# Fitting a nanobody to a DUF930 protein

A glutamate sits at the end of a helix, just before the chain turns into a glycine-glycine-proline loop. Its side chain offers a charge and hydrogen-bond acceptors, and beside it lie strands bearing tyrosines, arginines and a valine. This is our site on a DUF930 domain-containing protein from Hyphomicrobiales, and the binder is a 112-residue nanobody.

Target sequence: MRRLACALALLLSSAPCSAADAGLAASLRRLEPETRFHQLCDIETMRRIQEEGGPLKPDRMVMDAIRPATATGDTLSGSGAAIRSGGKWYRLAFSCRATGDRMRVLALTYRVGAAIPQKDWESYGLWR

Starting nanobody: EVQLVESGGGLVQAGGSLRLSCVASGITLDDAQLAWYRQPPGNERDWVATILDTDLYLADSVKGRFTVSRDNAKNTLYLQMNSLEPEDTATYYCWDQESQIWGQGTLVTVSS

Here is the predicted structure of the unmutated complex.
């Protein structure tokens, strides 16, 4: 009775824990592992920069703008990435280590550099 | 290993000026994003200023009164604070984005 009531209450409860968190996890699970790794690290890098409370509020990241990112084992890193904030693109270096299923970040370092001159955006695959 | 050491805090009267220093070791400032934060007594840590390459970013509450500079030869970040107000009373911290390391802080007290 209690086990059936708990299971039935869970099934009848339509309230998700967090629609944003559940939607992100579901979207990541649908991706091939290599693509999932890239997207996981993009999302977490932007989130941590936003959480700094400083001047940058990134809304896009490109891992391989200036130079390709490299995956070695469970670590994805790049020295030629870019982030967009406030209509500008900034250089970004990062190193992101994830779980084997590419669902969770274990370690992340990043460094935001100088703004990228607008004349270089097109050649780096960046946009307004 | 990254270390950041702040100095230059102290007691100052309202309207006065102070210059804080953050000496860094284990990093090179010309590749780093360093920032100043402050924690008023009993409150959370707030962002104050960032220098990014040659661009200076300041919190609205300190624009026109504070500025940031660096001396790459000394591996030192500076915070120049002018026209100080009692609300600027806080422990000021230097922070390195890449390592996530904080300095120990330097206390600034602004008296009326």
């Amino acid at each position: 009775m209690r086990r059936l009531a708990c299971a039935l209450a869970l099934l009848l409860s339509s309230a998700p824990c967090s629609a944003a968190d559940a939607g992100l996890a579901a979207s990541l699970r649908r991706l091939e592992p290599e693509t999932r790794f890239h997207q996981l690290c993009d999302i977490e890098t932007m989130r941590r920069i936003q959480e700094e409370g400083g001047p940058l509020k990134p809304d896009r990241m490109v891992m391989d703008a200036i130079r390709p990112a490299t995956a070695t084992g469970d670590t994805l890193s790049g020295s030629g990435a870019a982030i967009r904030s406030g209509g500008k693109w900034y250089r970004l270096a990062f190193s992101c280590r994830a779980t084997g299923d590419r669902m969770r970040v274990l370690a992340l370092t990043y460094r935001v550099g100088a703004a990228i001159p607008q004349k270089d955006w097109e050649s780096y695959g960046l946009w307004r | 290993e990254v270390q950041l050491v702040e100095s230059g805090g102290g007691l100052v009267q309202a309207g006065g000026s102070l210059r804080l220093s953050c000496v860094a070791s284990g990093i090179t400032l010309d590749d780093a994003q360093l920032a100043w934060y402050r924690q008023p007594p009993g409150n959370e840590r707030d962002w104050v200023a960032t220098i990014l390459d040659t661009d200076l970013y300041l919190a609205d509450s300190v624009k026109g009164r504070f500025t940031v500079s660096r001396d790459n030869a000394k591996n030192t970040l500076y915070l120049q604070m002018n026209s100080l107000e009692p609300e600027d009373t806080a422990t000021y911290y230097c922070w390195d984005q890449e390592s996530q390391i904080w300095g120990q802080g330097t206390l600034v007290t602004v008296s009326s």

Nothing here is measured: the structures are computed, and each mutation's effect is inferred from how a model rates the interface. Every variant is built on the best design so far, which we call the template, and compared with it. Residues are numbered sequentially along each chain, without an antibody numbering scheme.

## The CDR loops and the helix end

With D31S and L52V, the nanobody is predicted to bind far less readily. In the template, binder Asp31 in CDR1 hydrogen-bonds through the backbone to target Arg111, while binder Leu52 in CDR2 rests on target Tyr90, Val112 and Gly113. Both replacements are smaller and may leave gaps, but the variant has no reliable pose to check. The template stays.

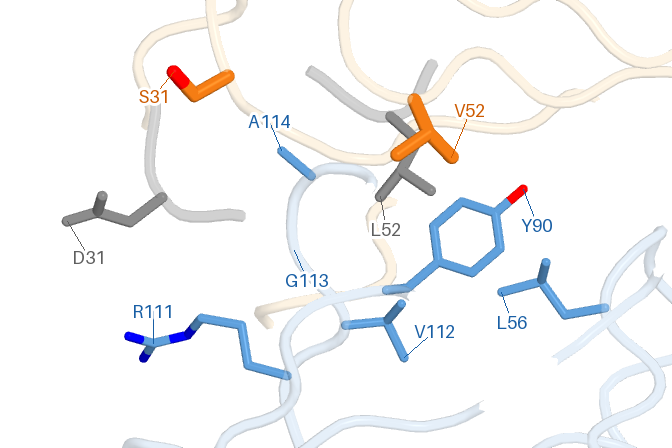
D31S and L52V near target Tyr90, Arg111 and Val112, with old side chains in gray, new ones in orange and target residues in blue. Throughout, dashed lines are the polar contacts of just the one model drawn; the text follows the consensus of the predictions, so the two can differ.

Checked in silico, Q97H looks like a large downgrade. Binder Gln97 in CDR3 hydrogen-bonds to the helix-end glutamate, target Glu52, and to the backbone of target Val112, while lying against Tyr110. With histidine, the model cannot place the nanobody confidently. A rigid ring probably cannot span the partners that a flexible amide reaches, so glutamine stays.

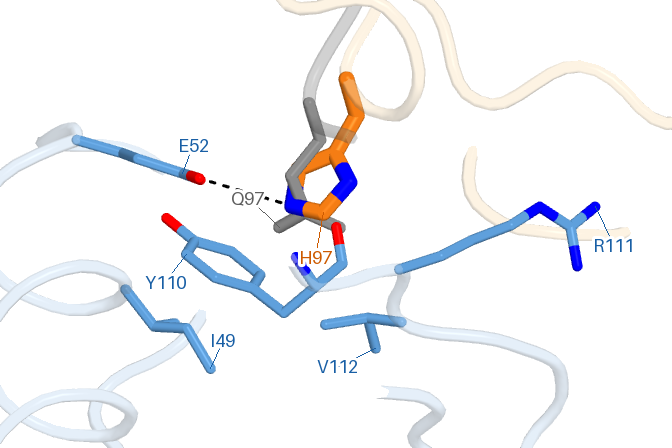
Q97H with target Glu52, Tyr110 and Val112.

Put simply, W95N with Q100Y makes the modelled binder stick far less tightly. In CDR3, Trp95 covers target Glu52 and Gln100 only grazes target Tyr110. No convincing complex forms after the swap. Losing the broad indole ring is a plausible cause, though the new tyrosine could share the blame.

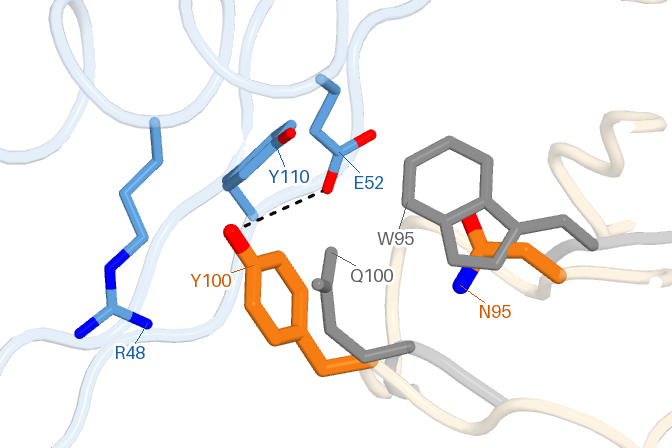
W95N and Q100Y near target Glu52 and Tyr110.

D31N and D53L make predicted binding much weaker. Together they remove negative charge from CDR1, where binder Asp31 meets target Arg111, and from CDR2, where binder Asp53 sits against target Ala114. That may suit this arginine-bearing surface poorly, but the resulting pose is too uncertain to say.

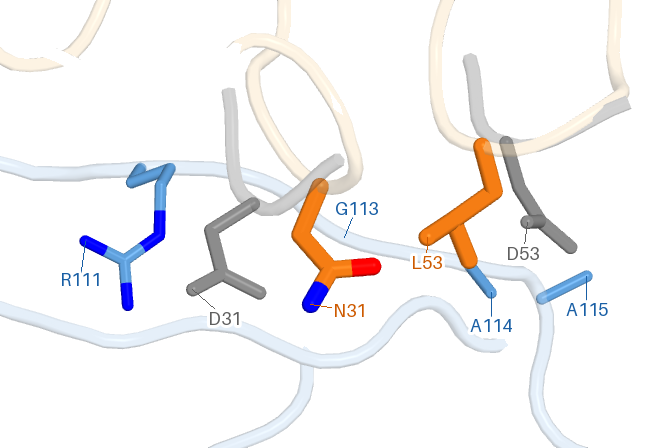
D31N and D53L laid onto the template's pose, near target Arg111 and Ala114.

## Around the proline loop and the strands

If we introduce T50P and L52Y, we can expect far looser binding. Binder Thr50 touches target Pro55, and binder Leu52 lies on the Tyr90 and Val112 patch. Proline removes a backbone NH and may distort the base of CDR2, while tyrosine needs more room than leucine. The model settles on no clear arrangement.

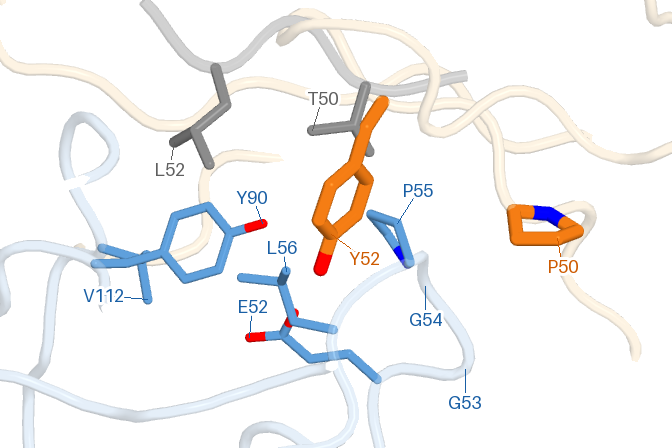
T50P and L52Y laid onto the template's pose, near target Pro55, Tyr90 and Val112.

Carrying Q97F and Q100V, the nanobody binds much less readily in the prediction. Phenylalanine cannot make binder Gln97's hydrogen bonds to target Glu52 and Val112, and valine replaces a glutamine that hardly reaches target Tyr110. No dependable pose emerges. Given the histidine result, position 97 is the likelier culprit.

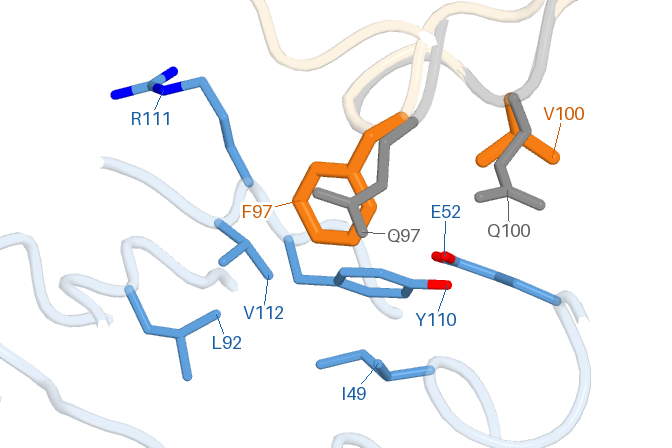
Q97F and Q100V laid onto the template's pose, near target Glu52, Tyr110 and Val112.

On the computer, L52F with Y57F looks like a steep downgrade. Binder Tyr57 in CDR2 leans on target Pro55 and hydrogen-bonds to target Tyr90. Phenylalanine there lacks the hydroxyl, and at binder position 52 it puts a wide ring where leucine meets Tyr90 and Val112. Either could explain why the docking becomes uncertain.

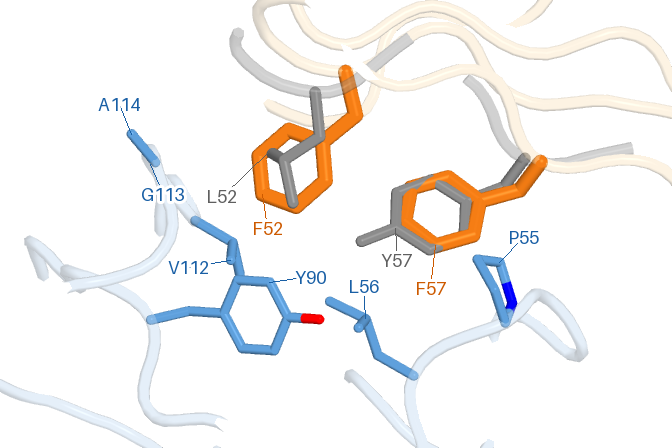
L52F and Y57F near target Pro55, Tyr90 and Val112.

Q33S with T50P is predicted to make the binder hold on far less tightly. Binder Gln33 in CDR1 only brushes target Glu52 and Val112, while binder Thr50 contacts target Pro55. Again there is no trustworthy pose. Both variants containing T50P fall sharply, which casts suspicion on the proline without isolating it.

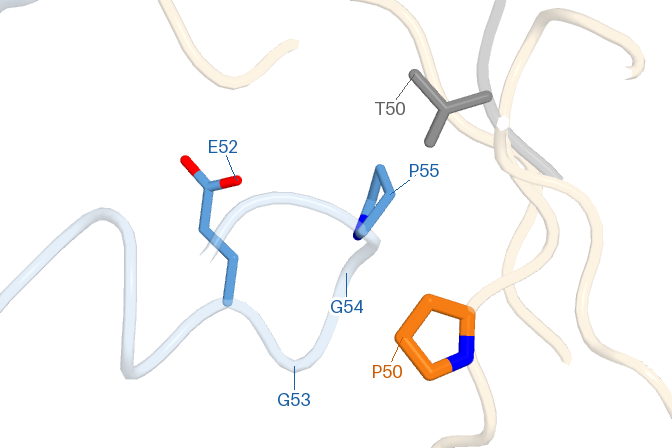
T50P laid onto the template's pose, beside target Gly54 and Pro55.

A32W and Q33L make computed binding stronger. Binder Ala32 hardly reaches target Arg111, whereas Trp32 spreads across Arg111, Val112 and Gly113. Binder Leu33 turns glutamine's glancing contact into packing on target Val112, with a hydrogen bond between their backbones. Binder Asp31 loses its bond to Arg111, but nonpolar cover for the strand apparently outweighs that. The pair shares the credit and enters the template.

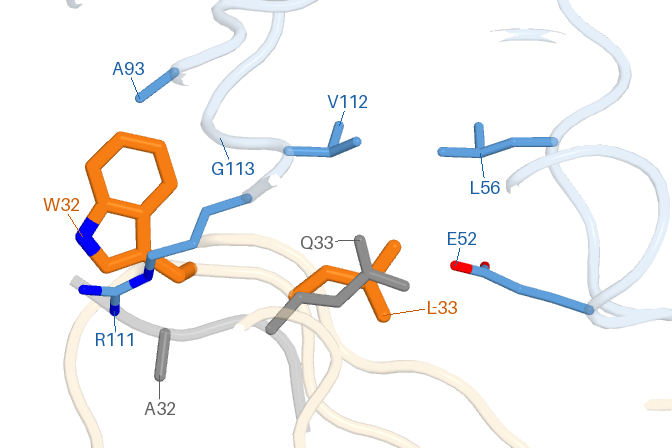
A32W and Q33L against target Arg111, Val112 and Gly113.

If we introduce L52I, the model predicts tighter binding. In the current template, binder Leu52 touches target Leu56, Tyr90, Val112, Gly113 and Ala114. Isoleucine keeps all but Ala114, so the contacts alone do not explain the gain. Its shape may simply fit this largely nonpolar patch better. Ile52 is carried forward.

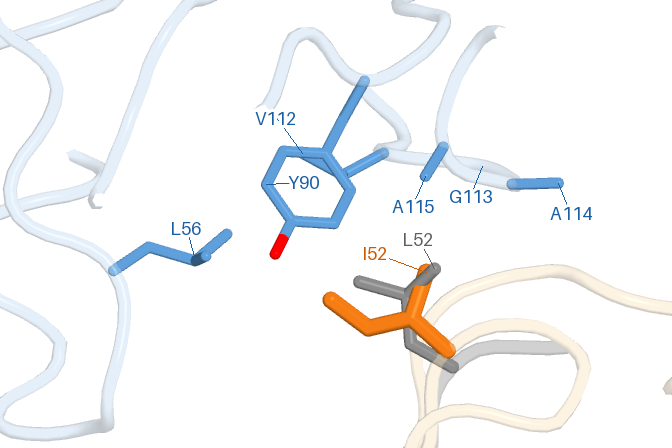
L52I among target Leu56, Tyr90, Val112 and Gly113.

## The arginine-bearing strand and its neighbors

Given D31R and W32L, the nanobody is expected to bind far less readily. Binder Leu32 still meets target Arg111 but loses tryptophan's reach to Val112 and Gly113, and binder Leu33's backbone bond to Val112 disappears. At binder position 31, a light touch on target Gly113 and Ala114 becomes a light touch on Arg111, now between like charges. Reduced coverage and repulsion may both contribute.

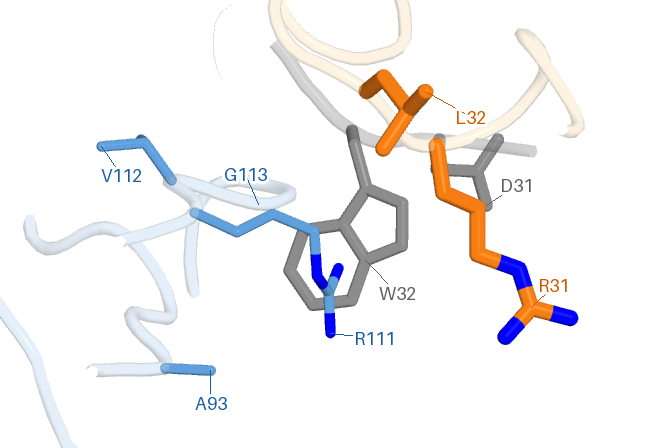
D31R and W32L near target Arg111, Val112 and Gly113.

Checked in silico, I27L with D96W looks like a wash. Binder position 27 in CDR1 has no steady target contact with either residue. In CDR3, Asp96's salt bridge to target Arg111 gives way to tryptophan packing on the same arginine. Binder Asp31 gains contact with target Ala114, and binder Glu98 gains packing and a backbone hydrogen bond with target Tyr110. The changes seem to cancel, and the template is unchanged.

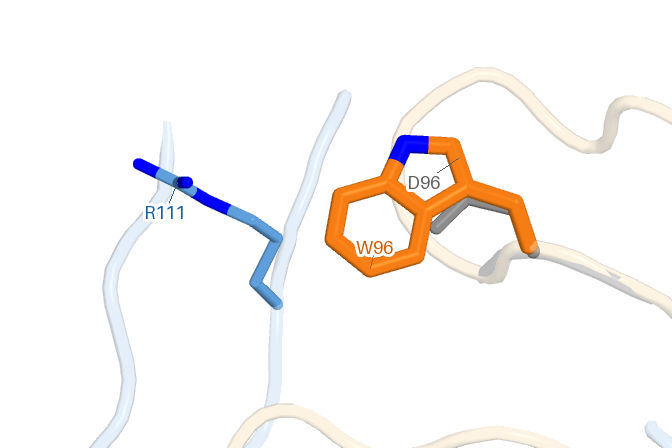
D96W beside target Arg111.

Put simply, L33Y and I52L make the modelled binder stick less tightly. Binder Tyr33 skims target Glu52, Pro55, Leu56 and Val112, without leucine's close packing or backbone bond to Val112. Binder Leu52 loses touch with target Leu56. Since that reversal undoes an earlier gain, the tyrosine cannot take all the blame.

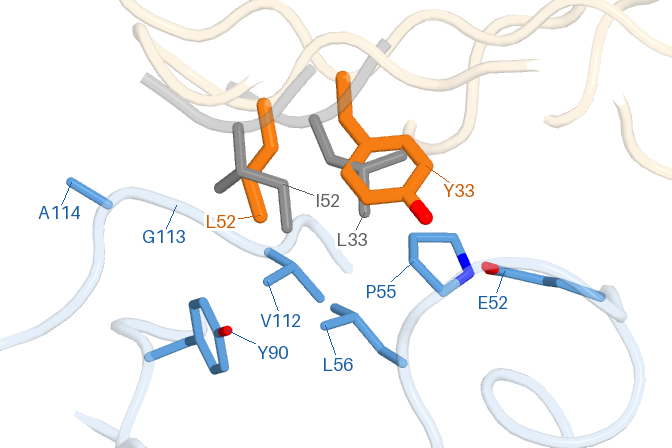
L33Y and I52L near target Leu56, Tyr90 and Val112.

D55W with W95R makes predicted binding much weaker. The template's Asp55 in CDR2 forms a salt bridge with target Lys88, which tryptophan cannot do. An arginine replacing binder Trp95 might seem a natural partner for target Glu52, yet the model finds no secure placement. Complementary charge on paper does not rescue this pair.

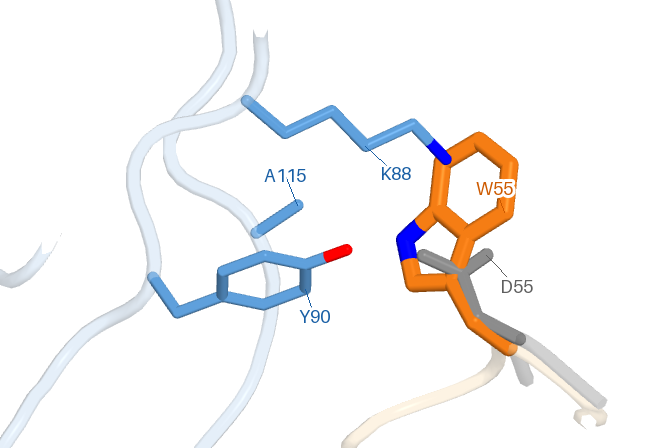
D55W laid onto the template's pose, near target Lys88 and Tyr90.

If we introduce D31F and I52L, we should expect far looser binding. Binder Asp31 lightly touches target Gly113 and Ala114, but phenylalanine finds no stable contact, and binder Leu52 again misses target Leu56. Binder Trp32 and Leu33 both lose their hold on target Val112, including the backbone bond. Position 31 may therefore help position its CDR1 neighbors, though it does not change alone here.

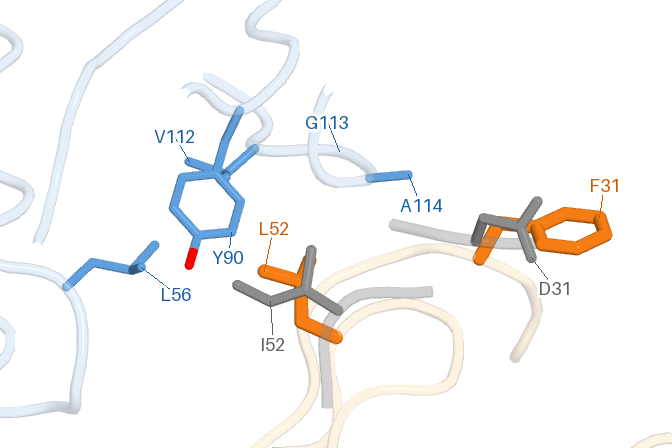
D31F and I52L near target Leu56, Val112 and Gly113.

With L58Y and E98G, the nanobody is predicted to bind more readily. Binder position 58 in CDR2 makes no lasting target contact before or after. In CDR3, Glu98 gives up its packing and salt bridge with target Arg111, and glycine merely grazes Thr109, Tyr110 and Arg111. Meanwhile binder Asp31 settles onto target Gly113 and Ala114. A more flexible CDR3 might let CDR1 seat better, but the contacts leave the cause open. Both mutations join the template.

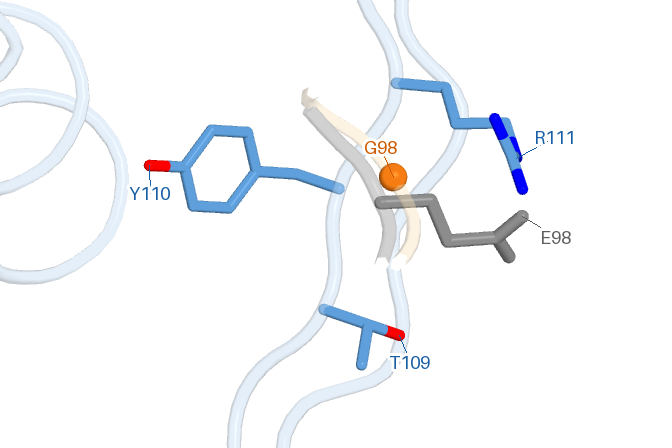
E98G beside target Thr109, Tyr110 and Arg111.

Evaluated computationally, W32L with W95Y looks like a major downgrade. Binder Trp32 now covers target Arg91, Arg111, Val112 and Gly113, and leucine retains only Gly113. Binder Asp31 loses its salt bridge to Arg91, its packing on Gly113 and its hydrogen bond to the Ala114 backbone. Binder Tyr95 keeps contact with target Glu52 and adds a hydrogen bond, and binder Gln100 bonds to target Tyr110, but these gains apparently cannot offset the losses in CDR1. The template stays.

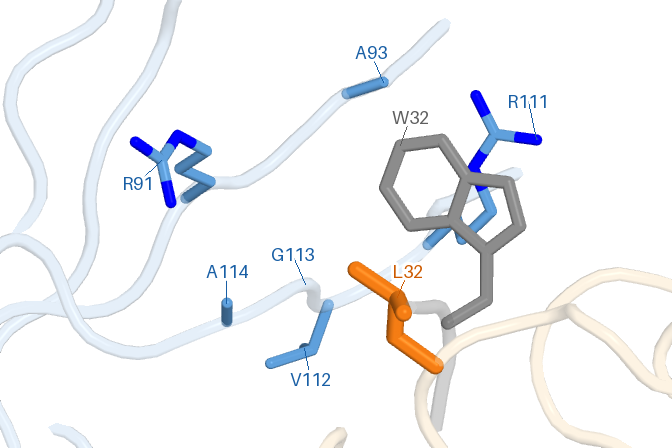
W32L near target Arg91, Arg111, Val112 and Gly113.

## The whole interface

The best design carries A32W, Q33L, L52I, L58Y and E98G. It is predicted to bind far better than the starting nanobody, with a confidently modelled interface.

Final nanobody: EVQLVESGGGLVQAGGSLRLSCVASGITLDDWLLAWYRQPPGNERDWVATIIDTDLYYADSVKGRFTVSRDNAKNTLYLQMNSLEPEDTATYYCWDQGSQIWGQGTLVTVSS

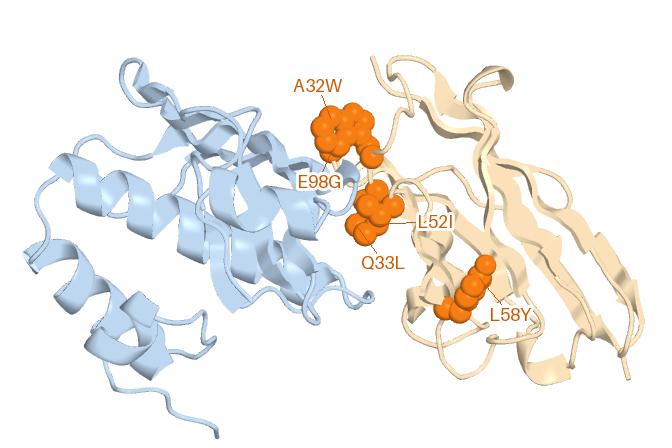
The final complex, with the target in pale blue, the binder in pale orange and side chains that differ from the start as orange spheres.

Along the target strand from Arg111 to Gly113, the predictions favor close nonpolar cover: a broad tryptophan at binder position 32, and a leucine at 33 whose backbone pairs with target Val112. Beside them, isoleucine is the preferred residue at binder position 52, against target Leu56 and Tyr90.

At target Glu52, they favor keeping binder Gln97, whose hydrogen bonds link the helix to the strand, and Trp95 packed alongside. Binder Thr50 and Tyr57 contact target Pro55, with the tyrosine's hydroxyl reaching Tyr90. Framework Tyr37 and Trp47 also hold the helix end and loop, though neither is varied.

Acidic binder residues meet the target's positive charges: Asp30 and Asp31 at Arg91, Asp55 at Lys88, and Asp96 at Arg111. Not every salt bridge is needed, since variants lacking Asp96 or Glu98 hold level or improve in the model.

The clearest change to avoid is histidine at binder position 97. On evidence from paired mutations, the predictions also disfavor replacing Asp31 or Trp95, shrinking Trp32, putting proline at 50, and putting aromatic rings at 33 or 52.